Side-chain swaps in an antibody Fv directed at ThiS

The target was ThiS from Microbulbifer, a small sulfur carrier protein of thiamine biosynthesis. The site was a largely hydrophobic stretch of strands, bordered by loops and acidic side chains. All structures and outcomes reported here were predicted by a structural model and have not been verified by experiment.

Target sequence: MRIFVNGEARIVEGSPDLASLLQQMEYSGETFAVAVNGDFVPRSEYPRTQIQDGDTLDVVAPVVGG

Starting Fv: VH: QVQLVQSGAEVKKPGSSVKVSCKASGGSLNSYLISWVRQAPGQGLEWMGWIYNPIGYTNYAQKFQGRVIITADESSNTAYMELNSLKSEDTAVYYCAKIHLYDEDDDDYTYTWYLDIWGQGTMVTVSS VL: DIVLTQTPLSLPVSLGDQASISCRSSQSLLNSNGNNYLHWYLQKPGQSPKLLIYKASTRASGVPDRFSGSGSGTDFTLKISRVEAEDLGVYFCSQSLKFRSATFGAGTKLELK

Structure prediction before any mutation:
Amino acid sequence: MRIFVNGEARIVEGSPDLASLLQQMEYSGETFAVAVNGDFVPRSEYPRTQIQDGDTLDVVAPVVGG
Amino acid sequence: QVQLVQSGAEVKKPGSSVKVSCKASGGSLNSYLISWVRQAPGQGLEWMGWIYNPIGYTNYAQKFQGRVIITADESSNTAYMELNSLKSEDTAVYYCAKIHLYDEDDDDYTYTWYLDIWGQGTMVTVSS
Amino acid sequence: DIVLTQTPLSLPVSLGDQASISCRSSQSLLNSNGNNYLHWYLQKPGQSPKLLIYKASTRASGVPDRFSGSGSGTDFTLKISRVEAEDLGVYFCSQSLKFRSATFGAGTKLELK
């Protein structure tokens, strides 16, 4: 499937949930905010959020101050 | 304490462009989402777009798509908003503001989106 | 597009009065995470807007407890229990239900009679 992450096209195998997708893309270690098609997704809902062809993701990491 | 300091007022002719700067102090701009909002005299607030500085990722309000360019320069710790093809109705105070993405009182990542730190504003006057 | 309608547009008061400002949304601002993505800003004369209340009812740091927000879904209210001179200015509601956009109400001017 083809999705868009932070405005860049990505080719993704199968139909992953958001948790699996973030792991494939190596988002790790830091707290970040994720929106799927403009809707914020709480971290507890990542495994239940199915990613579909053409989905647009915003993945932004709030920076730990200081 | 992060602070946002904007460039000074400008007077422009119709058809020209303006580029407003927004310098961050007390923290790295590369850590923030920066939003731009304008306010015409005697009018309300109008969101223009934001930039996610670490990668230069922008999103623009539909009304400004094609006329606005939002950029950031890590080396100078400064964000910029450029508005092209100016018209008299673009006369406004232009603000930069930091987007806050999370509720500090909630450890389960309940995210919210609001503007918590604002620059002082830059008056842009478009007159012939 | 989500339209926010504020009433009243002008609210003349005496110091010490209670004030109440309404914000109505064309769509529900209640996210599936249980939060209302409706915020309030105060713009004092000659100043930038400042955050007052976020998520409908949570006061921002340093905001006096005479300010309170309430409501859910489409109907929201900001109350000031006892107006002080420093509270004069224009109050804006704002929504951020979607990450890639925000809209603002037209504003309510709180001013002396």
């Amino acid at each position: 499937m083809r999705i868009f992450v932070n405005g860049e096209a990505r080719i993704v195998e199968g139909s992953p949930d958001l948790a699996s997708l973030l792991q494939q893309m190596e988002y790790s270690g830091e707290t970040f905010a994720v929106a799927v098609n403009g809707d914020f997704v709480p971290r507890s809902e990542y495994p239940r959020t199915q990613i579909q062809d053409g989905d647009t993701l915003d993945v932004v990491a709030p920076v730990v101050g200081g | 304490q992060v602070q946002l300091v904007q460039s000074g007022a400008e007077v422009k002719k119709p058809g020209s462009s303006v580029k407003v700067s927004c310098k961050a102090s007390g923290g790295s701009l590369n850590s923030y989402l920066i939003s731009w909002v304008r306010q015409a005299p005697g009018q309300g607030l109008e969101w223009m777009g934001w930039i996610y500085n670490p990668i230069g990722y922008t999103n623009y309000a539909q009304k400004f798509q094609g006329r606005v360019i939002i950029t950031a320069d890590e080396s100078s710790n400064t964000a910029y908003m450029e508005l092209n093809s100016l018209k008299s109705e673009d006369t406004a105070v232009y603000y930069c503001a930091k987007i806050h993405l999370y509720d500090e009182d909630d450890d389960d990542y309940t995210y919210t989106w609001y503007l918590d730190i604002w620059g002082q504003g830059t008056m842009v006057t478009v007159s012939s | 597009d989500i339209v926010l309608t504020q009433t009243p547009l002008s609210l003349p008061v005496s110091l010490g009065d209670q004030a109440s400002i309404s914000c109505r949304s064309s769509q529900s601002l209640l996210n599936s995470n249980g939060n209302n993505y409706l915020h309030w800003y105060l713009q004092k004369p000659g100043q930038s807007p400042k955050l007052l209340i976020y998520k409908a009812s949570t006061r921002a740091s340093g905001v006096p407890d005479r300010f309170s927000g309430s409501g859910s879904g489409t109907d929201f209210t900001l109350k000031i229990s006892r107006v002080e001179a420093e509270d004069l200015g224009v109050y804006f509601c704002s929504q951020s239900l979607k990450f890639r956009s925000a809209t603002f109400g037209a504003g309510t001017k709180l001013e002396l009679k």

Residues are numbered sequentially along each chain, not by an antibody numbering scheme. Binder residues carry the prefix VH or VL, and those without a prefix belong to the target.

In the starting model, VH L33 and VH Y52 rested on V60, while VH L101, VH Y111 and VH W113 gathered around F40. VL F99 touched both of these target residues. At the margins, VH Y57 and VL R100 engaged D58, and VL K98 paired with D39. Each step was made on, and compared with, the best design up to that point, called the baseline.

Step 1. The combination of VH Y57R, VH Y109Q and VL N31L was strongly disfavored by the calculation. In CDR-H2, the arginine kept the tyrosine's contacts with N6 and G7 and replaced its hydrogen bond to D58 with a salt bridge. In CDR-H3, VH Q109 gave up T31 and R43 and only grazed E30, while VL L31 in CDR-L1 made a new contact with P42. The pose shifted, and VL K98 and VL F99 lost some packing. The new interactions apparently could not offset these losses, although no single swap could be blamed. The baseline was unchanged.

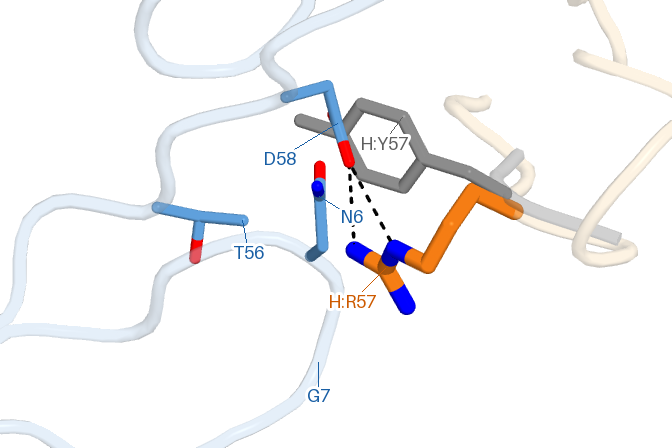
VH Y57R near N6, G7, T56 and D58, with the old binder laid onto the new pose; in the close-ups, the old side chain is gray, the new one orange and target residues blue. Throughout, dashed lines are the polar contacts of just the one model drawn; the discussion ignores those that don't recur across predictions.

Step 2. VH Y102H, in CDR-H3, was predicted to improve binding. The tyrosine had packed against P62, whereas the histidine had no persistent partner. Elsewhere, VH D108 gained contact with P42 and S44, and VH Y111 lost its packing on F32. The smaller ring may have let the loop settle differently, but the contacts offered no clear explanation. This design became the baseline.

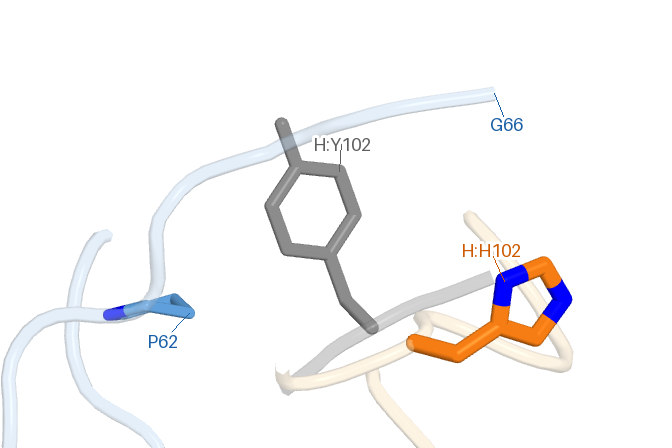
VH Y102H with target residues P62 and G66.

Step 3. With VL R100G, in CDR-L3, predicted affinity fell. The arginine had lain against G38 and formed a salt bridge with D58, and glycine did neither. The neighboring VL F99 also lost contact with V60. Removing the charge pair, and perhaps loosening the loop with glycine, probably weakened the hold on this strand. The swap was dropped.

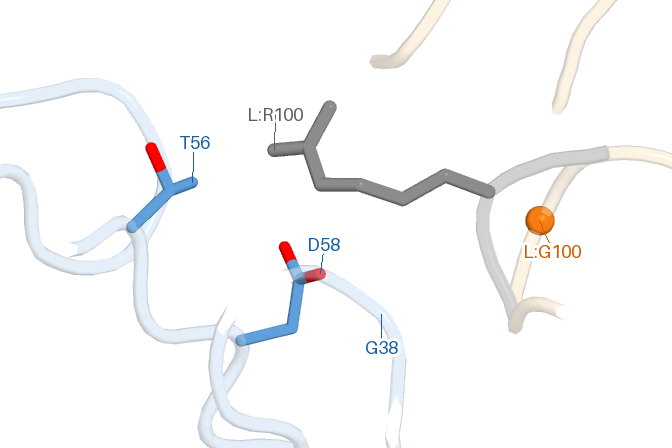
VL R100G with G38, T56 and D58.

Step 4. The calculation favored VL Y37A, VL T58N and VL K98S, made together. The first two positions, in CDR-L1 and CDR-L2, had no stable contact with the target before or after. In CDR-L3, the serine gave up the lysine's salt bridge with D39 and only brushed G38. That bridge was therefore dispensable in this combination, but the contacts did not reveal the source of the gain. All three swaps were carried forward.

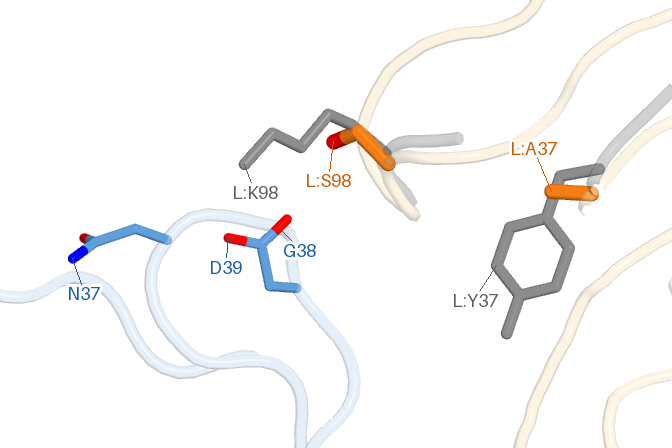
VL K98S and VL Y37A with N37, G38 and D39.

Step 5. VH S31N left predicted affinity essentially unchanged. The serine, in CDR-H1, had made no steady contact, and the longer asparagine only just reached A61. The position seemed too peripheral for a small polar exchange to matter, and the baseline kept its serine.

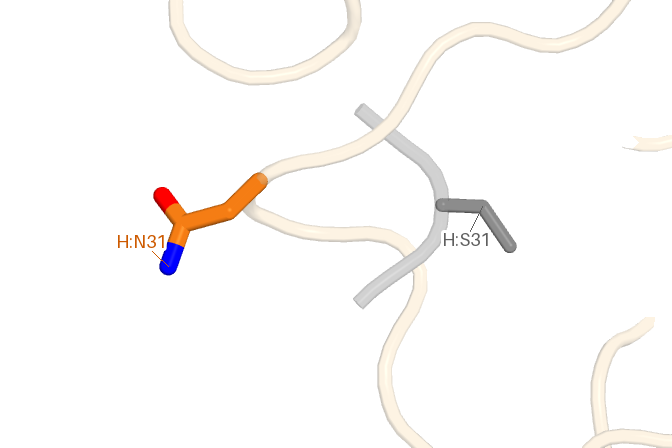
VH S31N, with the old binder laid onto the new pose and no target residue close enough to be drawn.

Step 6. Predicted affinity rose with VH H100A, in CDR-H3. The histidine had no lasting target contact, and the alanine merely skimmed V63, V64 and G65 of the C-terminal tail. The pose shifted, however. VH L101 gained a backbone-to-backbone hydrogen bond with V63, VH K98 bonded to the backbone of V64, and VH Y52 packed against A61, while a bond from VH D108 to S44 was lost. The smaller side chain probably made room for the tail to lie along the loop. In this new baseline, VH H102 also paired with the backbone of V63 and G65.

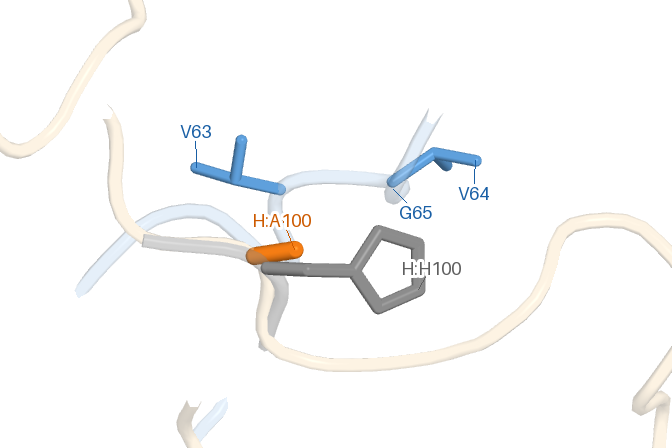
VH H100A with V63, V64 and G65.

Step 7. VH Y111F was predicted to impair binding. The tyrosine, in CDR-H3, had packed against A33, F40 and P62, but the phenylalanine packed only on P42. VH Y109 picked up P62, and VH Y52 lost A61. Since the two rings differ only by a hydroxyl, that group may have helped to seat the side chain, although no hydrogen bond from it to the target was evident in the baseline. The tyrosine was retained.

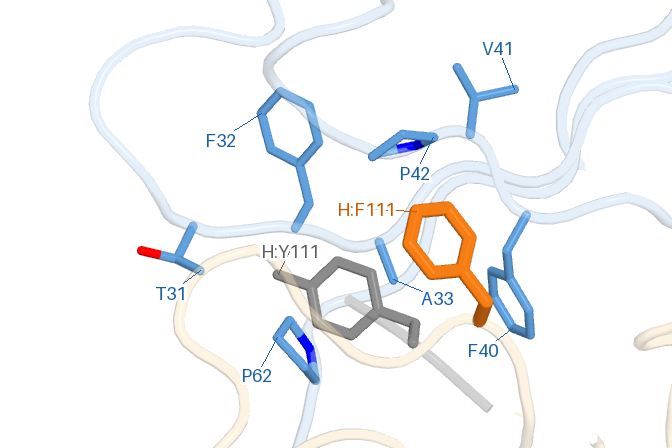
VH Y111F with nearby target residues including A33, F40, P42 and P62.

Step 8. VH I55N, VH H102Y and VL S98K, the last two being reversions, together lowered predicted affinity. In CDR-H2, the asparagine kept little of the isoleucine's contact with N6. VH Y102 preserved the packing on P62 and V64 and the backbone pairing with the tail, but lacked the histidine's hydrogen bond to the backbone of P62. VL K98 restored the salt bridge with D39, while VH Y111 slipped from A33 and P62 toward P42. The recovered charge pair did not appear to compensate, though the three effects could not be separated. None of these swaps was kept.

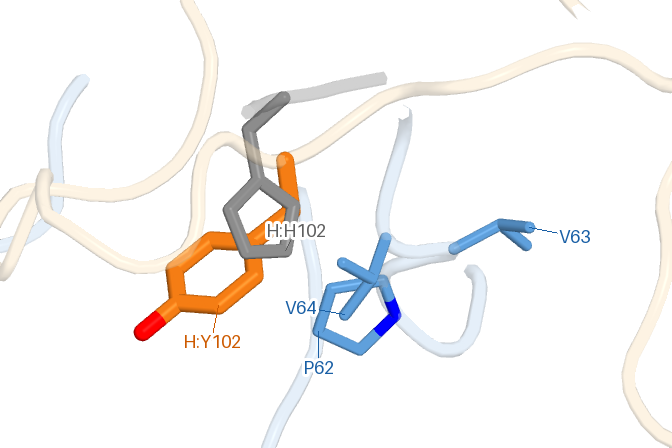
VH H102Y with P62, V63 and V64.

Step 9. The calculation disfavored VH Y57N. The tyrosine had spanned N6, G7 and D58 and hydrogen-bonded to the aspartate, whereas the asparagine touched only N6. VH Y52 also lost its packing on A61. Asparagine can donate a hydrogen bond, but was probably too short to reach D58 from here. The baseline stood.

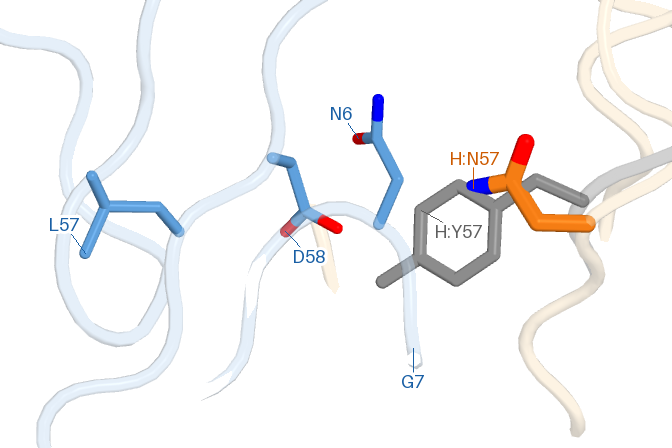
VH Y57N with N6, G7, L57 and D58.

Step 10. Predicted affinity fell sharply with VH Y57L. Leucine likewise kept only the contact with N6, and it had no polar group to offer D58. The pose shifted, parting VH Y52 from A61, VH E104 from V64 and VH Y111 from P62. Hydrophobic bulk alone thus seemed insufficient, and tyrosine probably suited this position by placing a hydrogen-bond donor at the end of a long, flat side chain. The swap was discarded.

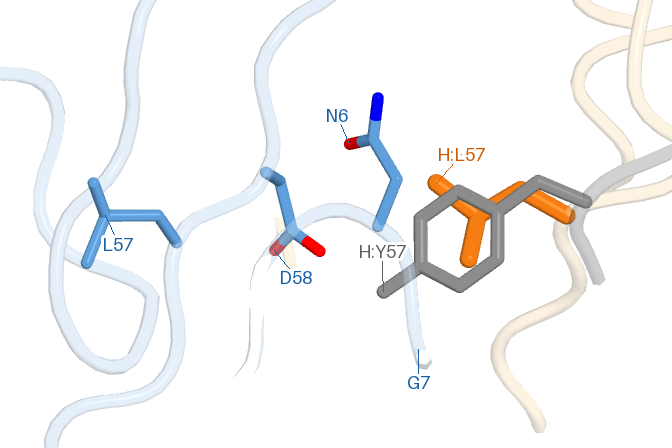
VH Y57L with N6, G7, L57 and D58.

Step 11. Together, VH L33V, VH Y57N and VL R100M were predicted to impair binding severely. The model could not place this variant reliably, so its contacts could not be read. The swaps shortened the CDR-H1 leucine that had rested on V60 and removed both polar partners of D58. VH Y57N had already been disfavored alone, as had another replacement of VL R100, so the losses may have compounded. The baseline was retained.

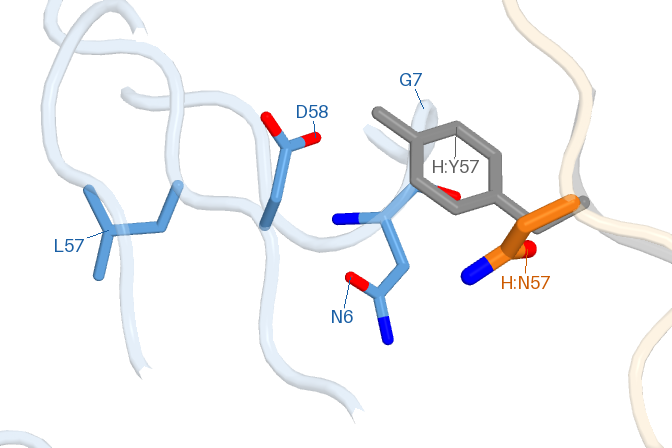
VH Y57N near N6, G7, L57 and D58, with the variant laid onto the earlier design's pose.

Step 12. VH Y111M was disfavored by the calculation. Methionine held on to F40 and reached P42, but gave up the tyrosine's contacts with A33 and P62. The grip on V64 also loosened, as VH K98 lost its hydrogen bond and VH H102 and VH E104 lost their packing. Both replacements tried here left A33 and P62, suggesting that tyrosine was valuable for bridging the strand and the base of the tail. It remained in the baseline.

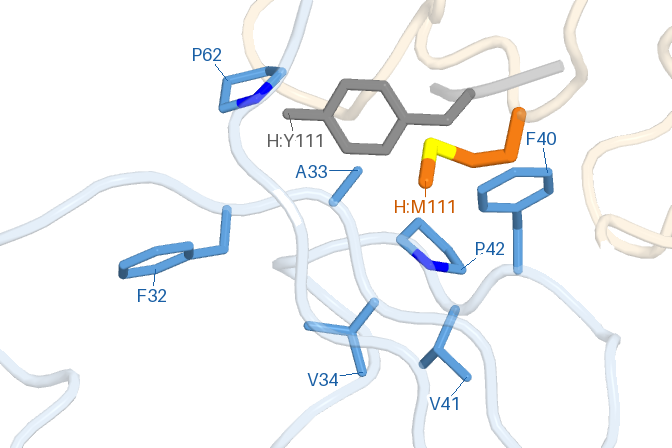
VH Y111M with nearby target residues including A33, F40, P42 and P62.

Step 13. For VH L101S, VH Y109F and VL L97N combined, the fall in predicted affinity was large. No dependable pose was obtained. In the baseline, VH L101 had packed on F40 and P62 and paired with the backbone of V63, VH Y109 had rested on T31, and VL L97 in CDR-L3 had grazed G38. Placing a small polar serine at the hydrophobic center was a plausible cause, but that swap was not tested alone. The variant was set aside.

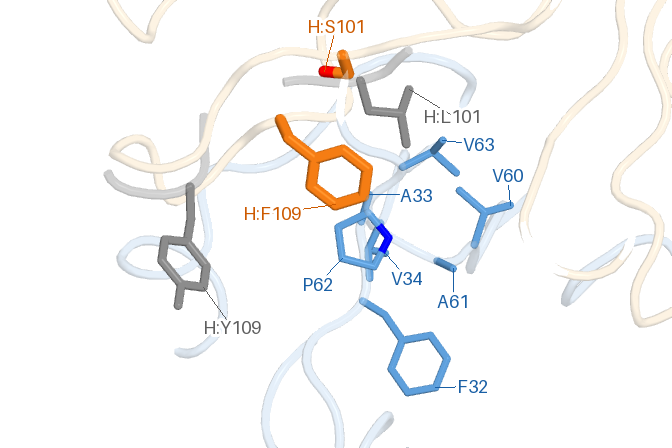
VH Y109F and VH L101S near F32, A33, V60, P62 and V63, with the variant laid onto the earlier design's pose.

Step 14. The calculation strongly disfavored VH I55F. The isoleucine had packed against N6, which the larger ring hardly touched. Contacts were also lost farther away, including VH Y52 with A61, VH E104 with V64, and a hydrogen bond from VH D116 to the backbone of G66. The ring may have fitted this edge poorly and disturbed the wider interface, although the local change hardly explained the size of the effect. Isoleucine was kept.

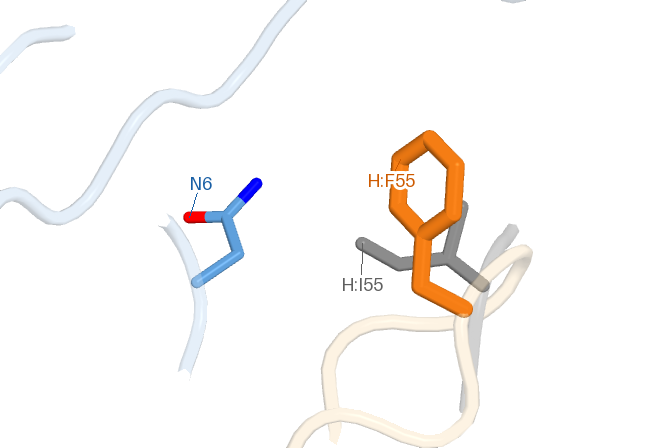
VH I55F with target residue N6.

Step 15. VH D103G, in CDR-H3, lowered predicted affinity. The aspartate had only brushed V64, and the glycine lay similarly lightly against V64 and G65. However, VH E104 lost its packing on V64, and VH D116 its bond to G66. The cost was probably indirect, with glycine adding flexibility to the segment that held the tail. The baseline did not change.

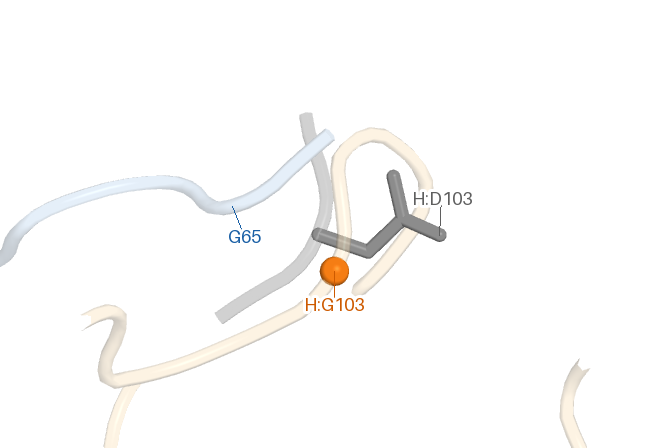
VH D103G with target residue G65.

Step 16. Replacing a CDR-H2 tyrosine, VH Y52Q was predicted to impair binding. Glutamine still touched V60 but lost both the packing on A61 and the hydrogen bond to its backbone. VH L101 gained contact with V60, yet its backbone bond to V63 disappeared, as did the bond from VH K98 to V64 and the packing of VH Y57 on D58. The tyrosine appeared to secure the point where the strand ran into the tail, and it was retained.

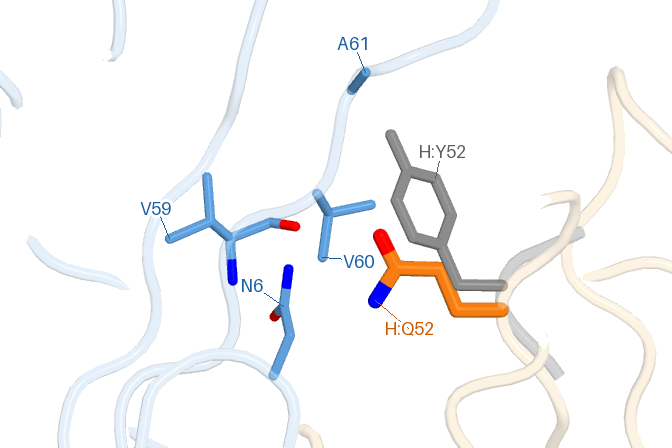
VH Y52Q with N6, V59, V60 and A61.

The best design overall was that of step 6, carrying VH H100A, VH Y102H, VL Y37A, VL T58N and VL K98S. It was strongly favored over the starting Fv by the calculation, and its interface was modelled with confidence.

Final Fv: VH: QVQLVQSGAEVKKPGSSVKVSCKASGGSLNSYLISWVRQAPGQGLEWMGWIYNPIGYTNYAQKFQGRVIITADESSNTAYMELNSLKSEDTAVYYCAKIALHDEDDDDYTYTWYLDIWGQGTMVTVSS VL: DIVLTQTPLSLPVSLGDQASISCRSSQSLLNSNGNNALHWYLQKPGQSPKLLIYKASNRASGVPDRFSGSGSGTDFTLKISRVEAEDLGVYFCSQSLSFRSATFGAGTKLELK

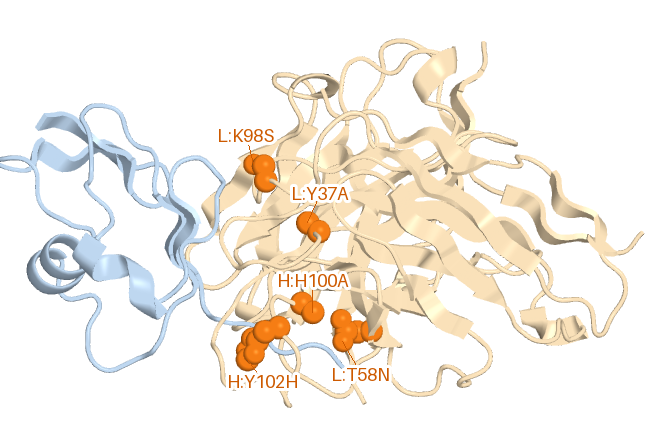
The whole final complex, with the target in pale blue, the binder in pale orange and side chains that differ from the start as orange spheres.

Taken together, the predictions favored a binder that covered F40, V60 and P62 with hydrophobic and aromatic side chains. VH L33, VH L101, VH W113 and VL F99 supplied much of this cover, although none was varied alone. Tyrosine was preferred at VH 52, which bonded to the backbone of A61, and at VH 111, which spanned A33, F40 and P62. At the edge, the calculation favored VH Y57 and VL R100 as polar partners for D58, and the compact VH I55 beside N6. A salt bridge to D39 was not required.

The C-terminal tail, V63 to G66, was held largely through its backbone, and the favored CDR-H3 had a small residue at VH 100 and histidine at VH 102. The predictions argued against replacing the tyrosines at VH 52, 57 and 111, placing a bulky ring at VH 55, or introducing glycine at VH 103 or VL 100.